# Nanobody designs against an aminomethyltransferase folate-binding domain protein

The target is an aminomethyltransferase folate-binding domain-containing protein from Alphaproteobacteria.

Target sequence, possibly one domain of the protein: MDFVKRDPPRRFTVGAAGQIELSDCGTVRLDADEQVTFHSVSGGTETAFDVTRKSFGYYASNSLNGTLPRQGLRPALCRNEAHGLLYMLFVEKGKEADYAAYLDAEGMVHLGWLDAINAMRFPAQKP

Starting nanobody, numbered sequentially along the chain: EVQLVESGGGLVQAGGSLRLSCVASGITDGMRVMAWYRQPPGNERDWVATISRRNILLADSVKGRFTVSRDNAKNTLYLQMNSLEPEDTATYYCWDLKRRIWGQGTLVTVSS

All structures and effects on binding described here come from computer prediction, not from laboratory measurement.

Design 1. The swap S52Y, in CDR2, is predicted to bind far worse than the starting nanobody, which serves as the template until a design outranks it. The binder's Ser52 hydrogen bonds to Asp104, on a helix of the target. With tyrosine there, the nanobody cannot be placed on the target with confidence. The likely reason is that a large ring does not fit where a short side chain sits close against the helix.

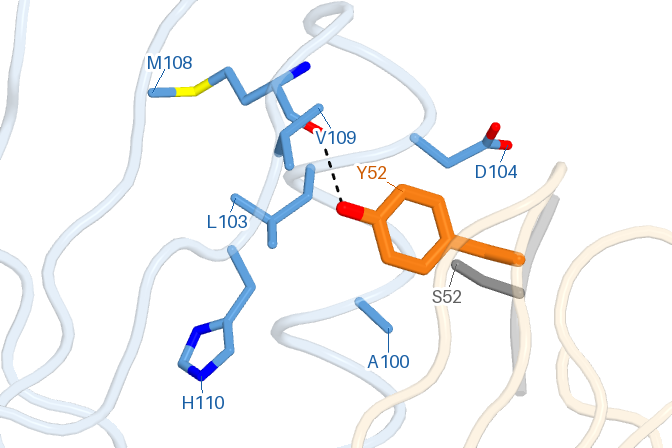
S52Y near target Ala100, Leu103 and Asp104, with the old side chain in gray, the new one in orange and target residues in blue. The close-ups each come from a single predicted structure, whose polar contacts are dashed; the text goes by what most predictions agree on, which may be fewer bonds.

Design 2. Combining L57F in CDR2 with R100S in CDR3 is expected to reduce affinity sharply. In the template, the binder's Leu57 rests against target Tyr99 and His110, and its Arg100 forms a salt bridge with target Asp98. Phenylalanine adds bulk at the first site, and serine has neither the reach nor the charge for the second. No reliable complex emerges, and the loss cannot be assigned to either swap.

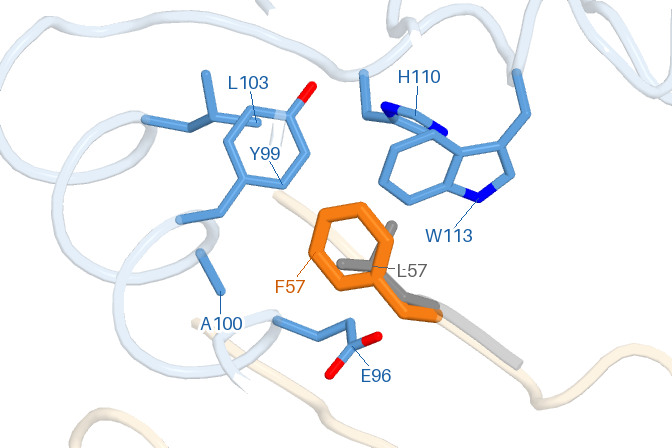
L57F among target Tyr99, Ala100, His110 and Trp113.

Design 3. With L57H in CDR2 and L97K in CDR3, the design ranks far worse than the template. Both binder leucines make nonpolar contacts, Leu57 with target Tyr99 and His110, and Leu97 with target Ala97 and Asp98. Polar or charged replacements may be costly to bury at these sites, but the predicted arrangement is too uncertain to show what either does.

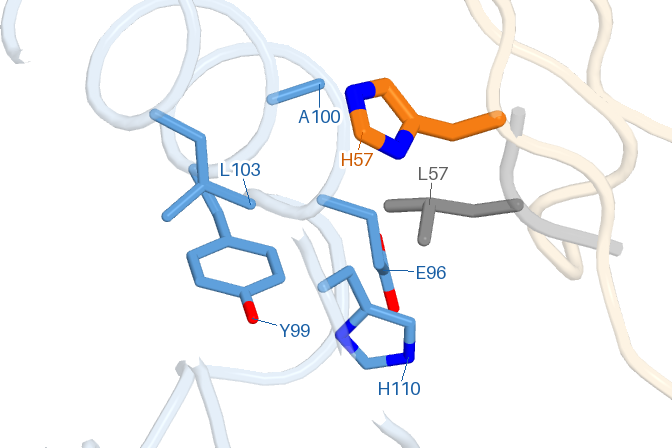
L57H beside target Tyr99, Leu103 and His110.

Design 4. The pair V33I in CDR1 and N55G in CDR2 is expected to give a much weaker binder. The binder's Val33 lies against target Ala97 and Ala101. Its Asn55 hydrogen bonds to the backbone of Met108 and His110 on a target strand and touches Val109. Isoleucine may crowd the helix, while glycine removes the amide that meets the strand. Either could explain why the nanobody finds no dependable position.

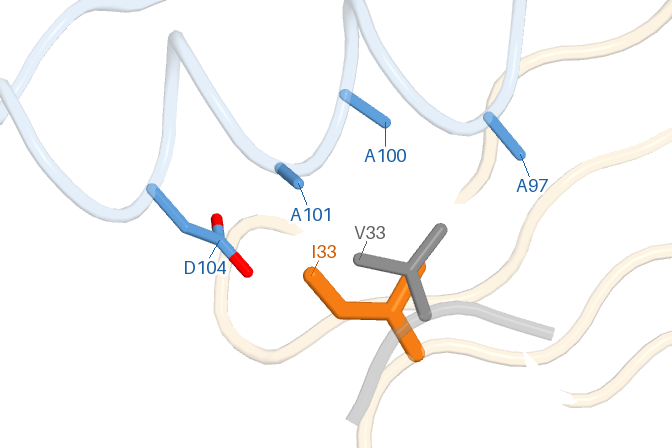
V33I facing target Ala97, Ala100, Ala101 and Asp104.

Design 5. Making S52A and L57F together, both in CDR2, gives a design that scores below the template. The binder's Ala52 touches target Asp104 but cannot hydrogen bond to it as serine does. Its Phe57 keeps the contacts with target Tyr99 and His110 and also reaches Ala100 and Trp113. The binder's Arg53 gains a salt bridge with target Asp104, but Arg54 loses its backbone hydrogen bond to that residue, and Val33 and Thr50 leave target Ala97. The pattern suggests that the nanobody shifts along the helix, so that its new contacts come at the cost of established ones.

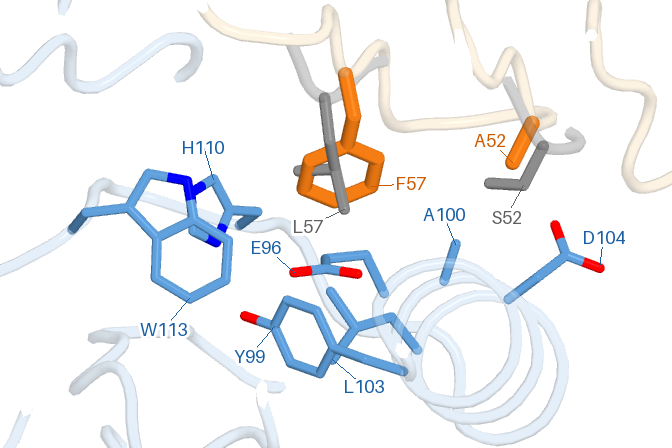
L57F and S52A with target Tyr99, Ala100, Asp104, His110 and Trp113.

Design 6. The swaps R32K in CDR1 and L58Y in CDR2 are expected to enhance affinity. Neither position makes a lasting contact with the target, before or after. The only interface change is that the binder's Asn55 now also touches target Leu103. An indirect effect on loop shape is possible, but the contacts do not really explain the gain or show which swap matters. Both are carried forward in the new template.

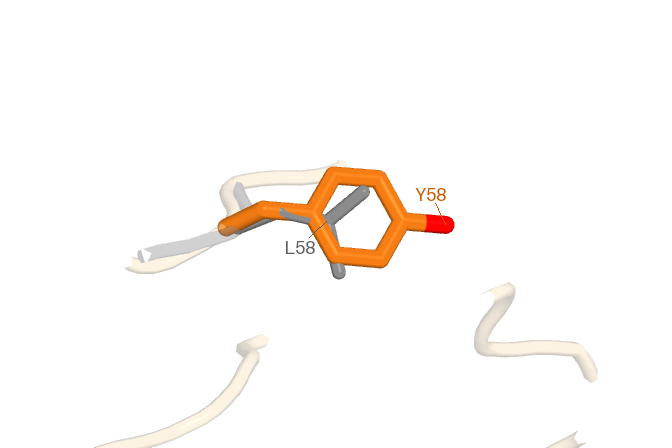
L58Y, with no target residue near enough to be drawn.

Design 7. T50I with N55I, both in CDR2, ranks about level with the template. The binder's Ile50 keeps threonine's contact with target Ala97 and extends to Glu96. Its Ile55 lies against target Ala100 and Leu103, giving up asparagine's hydrogen bonds to the strand. The binder's Ser52 and Arg53 also lose their hydrogen bonds to target Asp104. Added nonpolar contact may roughly offset the lost polar bonds. The template stays as it is.

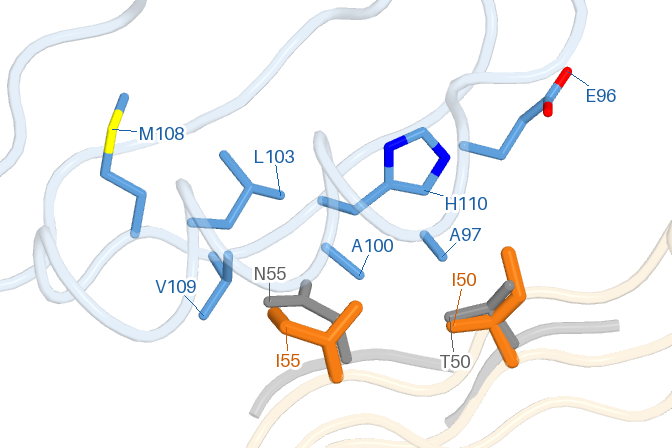
N55I and T50I with target Glu96, Ala97, Ala100, Leu103 and the strand from Met108 to His110.

Design 8. The single CDR3 swap L97N is predicted to bind better. Leucine at this binder position only leans on target Ala97 and Asp98, whereas asparagine keeps the Ala97 contact and hydrogen bonds to Asp98. A compact amide probably suits a spot next to a carboxylate better than a hydrocarbon does. The binder's Asn55 loses its contact with target Leu103, apparently at little cost. This design becomes the template.

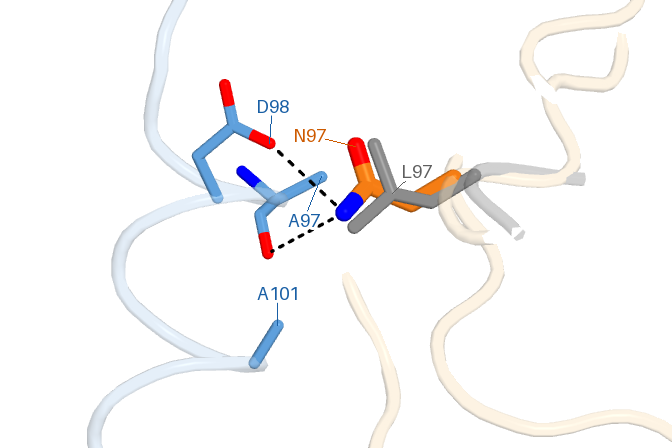
L97N next to target Ala97, Asp98 and Ala101.

Design 9. Pairing S52P with N55T in CDR2 scores far below the template. The binder's Pro52 touches target Ala100 but offers no hydrogen bond to Asp104, and its ring may constrain the loop. Its Thr55 only grazes target Val109 and His110, and asparagine's bonds to the strand backbone are gone. CDR2 thus loses polar links to both helix and strand, with little nonpolar contact in return, though each swap's share is unknown.

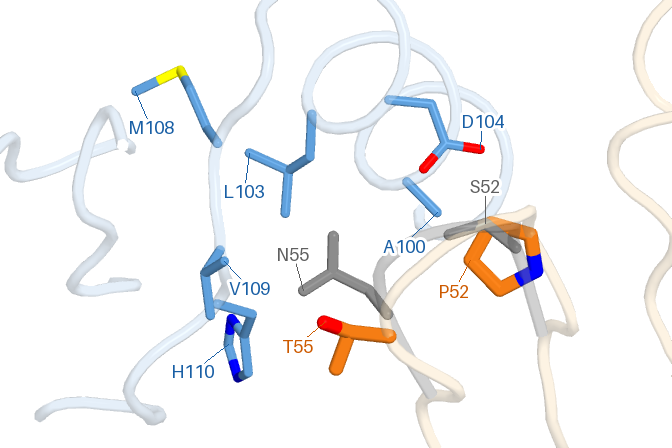
N55T and S52P near target Ala100, Asp104, Met108, Val109 and His110.

Design 10. N97K, in CDR3, is expected to be a far weaker binder. The binder's Lys97 does form a salt bridge with target Asp98, and it stretches along the helix from Ala97 to Ala101. However, the binder's Arg100 loses its own salt bridge with that aspartate, and Val33 loses a contact it has in the template with target Ala100. Lysine seems to compete with the arginine for the same partner, while its length disturbs the neighboring fit.

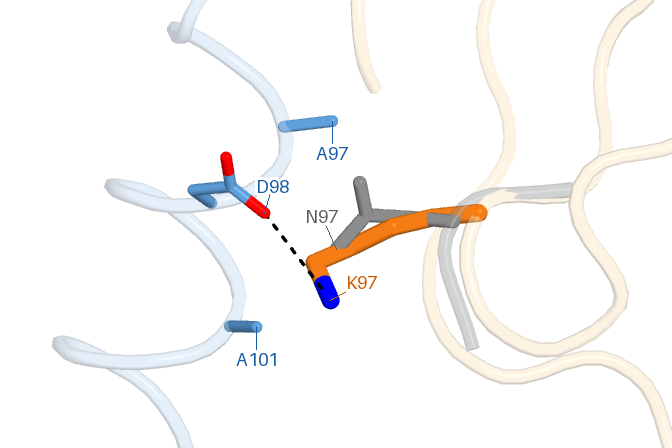
N97K alongside target Ala97, Asp98 and Ala101.

Design 11. The CDR2 swaps T50M and R54F together are predicted to bind much worse. The binder's Met50 meets target Ala100 in place of the Ala97 that threonine touches. Its Phe54 keeps the backbone hydrogen bond to target Asp104 and the contact with Gly107, and also leans on Asp104. Since position 54 retains its interactions, the long methionine is the more plausible cause, but these modest changes do not account well for so large a drop.

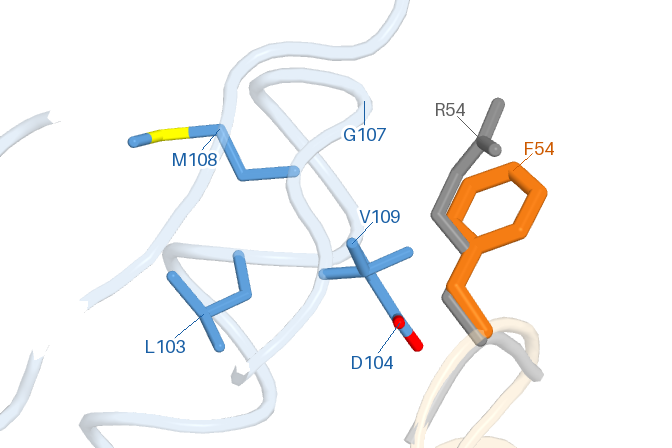
R54F near target Asp104, Gly107 and Val109.

Design 12. On its own, V33Y in CDR1 ranks far worse than the template. The binder's Val33 fits against target Ala97, Ala100 and Ala101, a flat patch of the helix. Tyrosine keeps only Ala101 from that patch and reaches on to Asp104. The binder's Arg53 and Asn55 gain polar bonds to target Asp104, without making up the loss. The alanine surface probably needs a small side chain that lets the nanobody sit close.

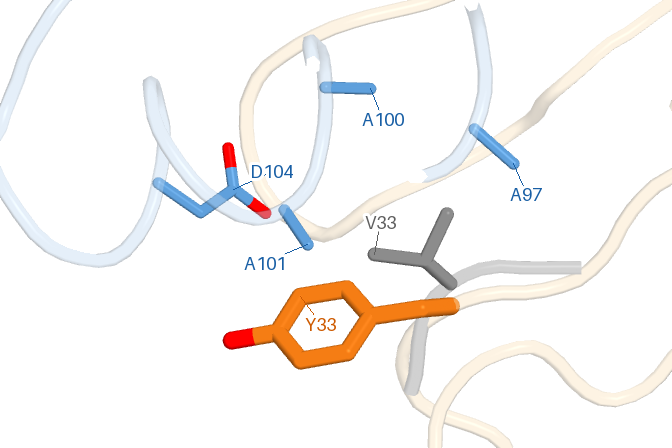
V33Y against target Ala97, Ala100, Ala101 and Asp104.

Design 13. S52E, in CDR2, is expected to reduce affinity. The binder's Glu52 touches target Ala100 and Asp104, placing a negative charge beside the aspartate to which serine hydrogen bonds. The binder's Arg53 and Arg54 form salt bridges with that aspartate, but their backbones no longer hydrogen bond to it. Repulsion and extra length probably push the loop out of position, and the salt bridges appear to be an incomplete substitute.

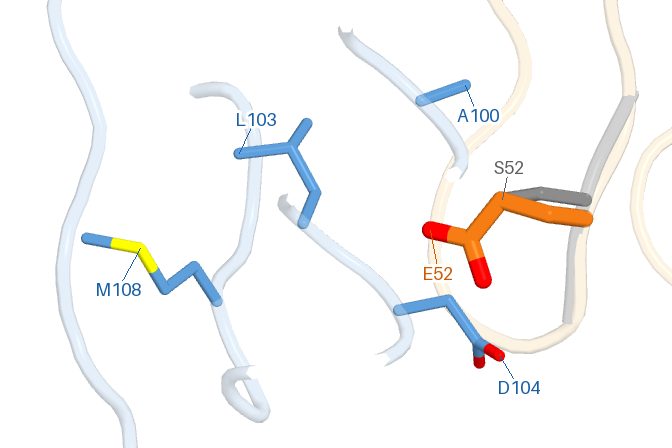
S52E close to target Ala100, Leu103 and Asp104.

Design 14. With N97Y in CDR3, the design is predicted to bind worse. The binder's Tyr97 still touches target Ala97 and hydrogen bonds to Asp98, so that bond alone is not enough. Like lysine, it extends to target Ala101, and again the binder's Val33 loses target Ala100. The repeated pattern suggests that a large side chain here interferes with the seating of Val33.

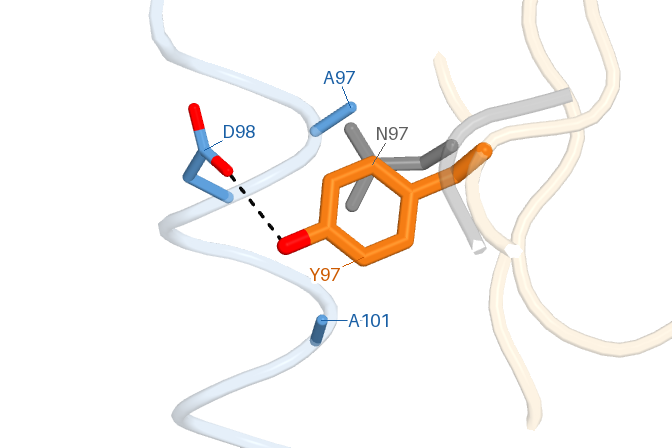
N97Y beside target Ala97, Asp98 and Ala101.

Design 15. The CDR2 swap R54Y is expected to leave affinity essentially unchanged. The binder's Tyr54 keeps the backbone hydrogen bond to target Asp104 and rests on that residue, where arginine touches Gly107. This position seems to work mainly through its main chain, so its positive charge is dispensable. That also points, tentatively, to methionine as the problem in design 11. The template keeps Arg54.

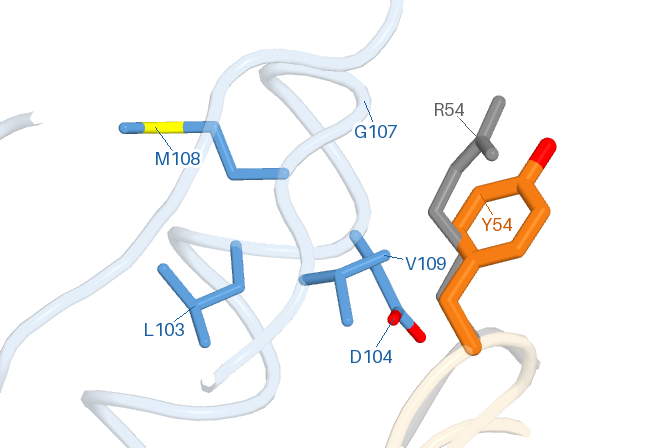
R54Y near target Leu103, Asp104 and Gly107.

Design 16. S52K combined with R54G, both in CDR2, ranks far worse. In the template, both binder positions hydrogen bond to target Asp104, and after the swaps no trustworthy complex is predicted. Lysine complements the aspartate's charge but may be too long for position 52, and glycine may loosen the backbone that meets the helix. The two effects cannot be separated.

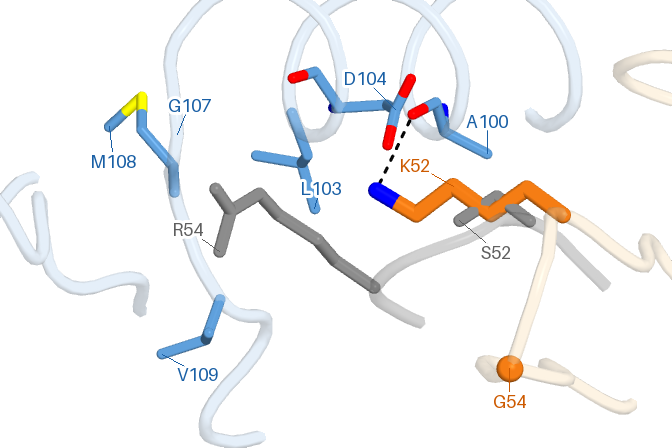
S52K and R54G with target Ala100, Asp104 and Gly107.

Design 17. L57N in CDR2 with N97M in CDR3 is expected to be a much weaker binder. The binder's Asn57 hydrogen bonds to target His110 but loses leucine's contact with Tyr99. Its Met97 touches target Ala97 and Asp98 without asparagine's hydrogen bond. Elsewhere, the binder's Val33 and Thr50 leave target Ala97, and Ser52 no longer bonds to target Asp104. As in design 5, which also replaces Leu57, the nanobody appears to slip on the helix, although either swap could contribute.

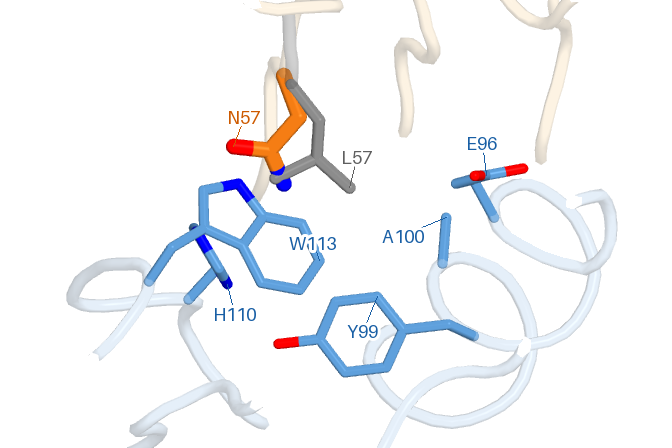
L57N near target Tyr99, Ala100, His110 and Trp113.

Design 18. T50I together with S52A, both in CDR2, scores above the template. The binder's Ile50 covers target Glu96 as well as Ala97, and the framework residue Trp47 gains a hydrogen bond to that glutamate. The binder's Ala52 only brushes target Ala100 and Asp104, so serine's hydrogen bond is not essential in this setting, and small size may matter more. Neither swap is tested alone, so the gain belongs to the pair. Both are kept.

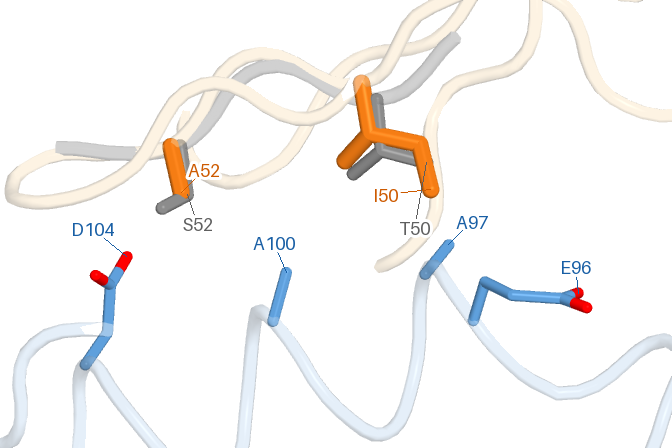
T50I and S52A with target Glu96, Ala97, Ala100 and Asp104.

Design 18 is the best overall, carrying R32K, T50I, S52A, L58Y and L97N. It is predicted to bind far better than the starting nanobody, and its interface is modelled with confidence.

Final sequence: EVQLVESGGGLVQAGGSLRLSCVASGITDGMKVMAWYRQPPGNERDWVAIIARRNILYADSVKGRFTVSRDNAKNTLYLQMNSLEPEDTATYYCWDNKRRIWGQGTLVTVSS

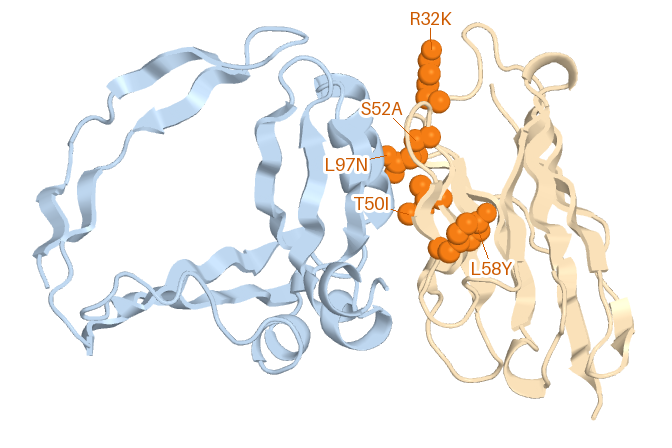
The final complex, with the target in pale blue, the binder in pale orange and side chains that differ from the start as orange spheres.

The predictions favor a binder that sits close against the target helix from Glu96 to Asp104 and also meets the neighboring strand. The target's Ala97, Ala100 and Ala101 suit compact nonpolar side chains, supplied by the binder's Val33 and Ile50, with Trp47 meeting target Glu96. Target Asp104 is best served by backbone hydrogen bonds from binder positions 53 and 54, with serine or alanine at 52. Position 54 tolerates tyrosine in place of arginine.

At target Asp98, the favored arrangement is a short neutral hydrogen bond donor, the binder's Asn97, alongside a salt bridge from its Arg100. The binder's Asn55 bonds to the target strand backbone, although isoleucine is tolerated there in a design that also carries Ile50. Its Leu57 covers target Tyr99 and His110, and every design replacing it ranks worse, always in company with another swap. The binder's Asp60 retains a salt bridge with target Arg74 despite lying near target Asp115, but this position is untested.

The predictions argue against bulky side chains at binder positions 33, 52 and 97, a negative charge beside target Asp104, and a lysine competing for target Asp98. New salt bridges or wider contacts do not improve the ranking here when they displace the close fit along the helix.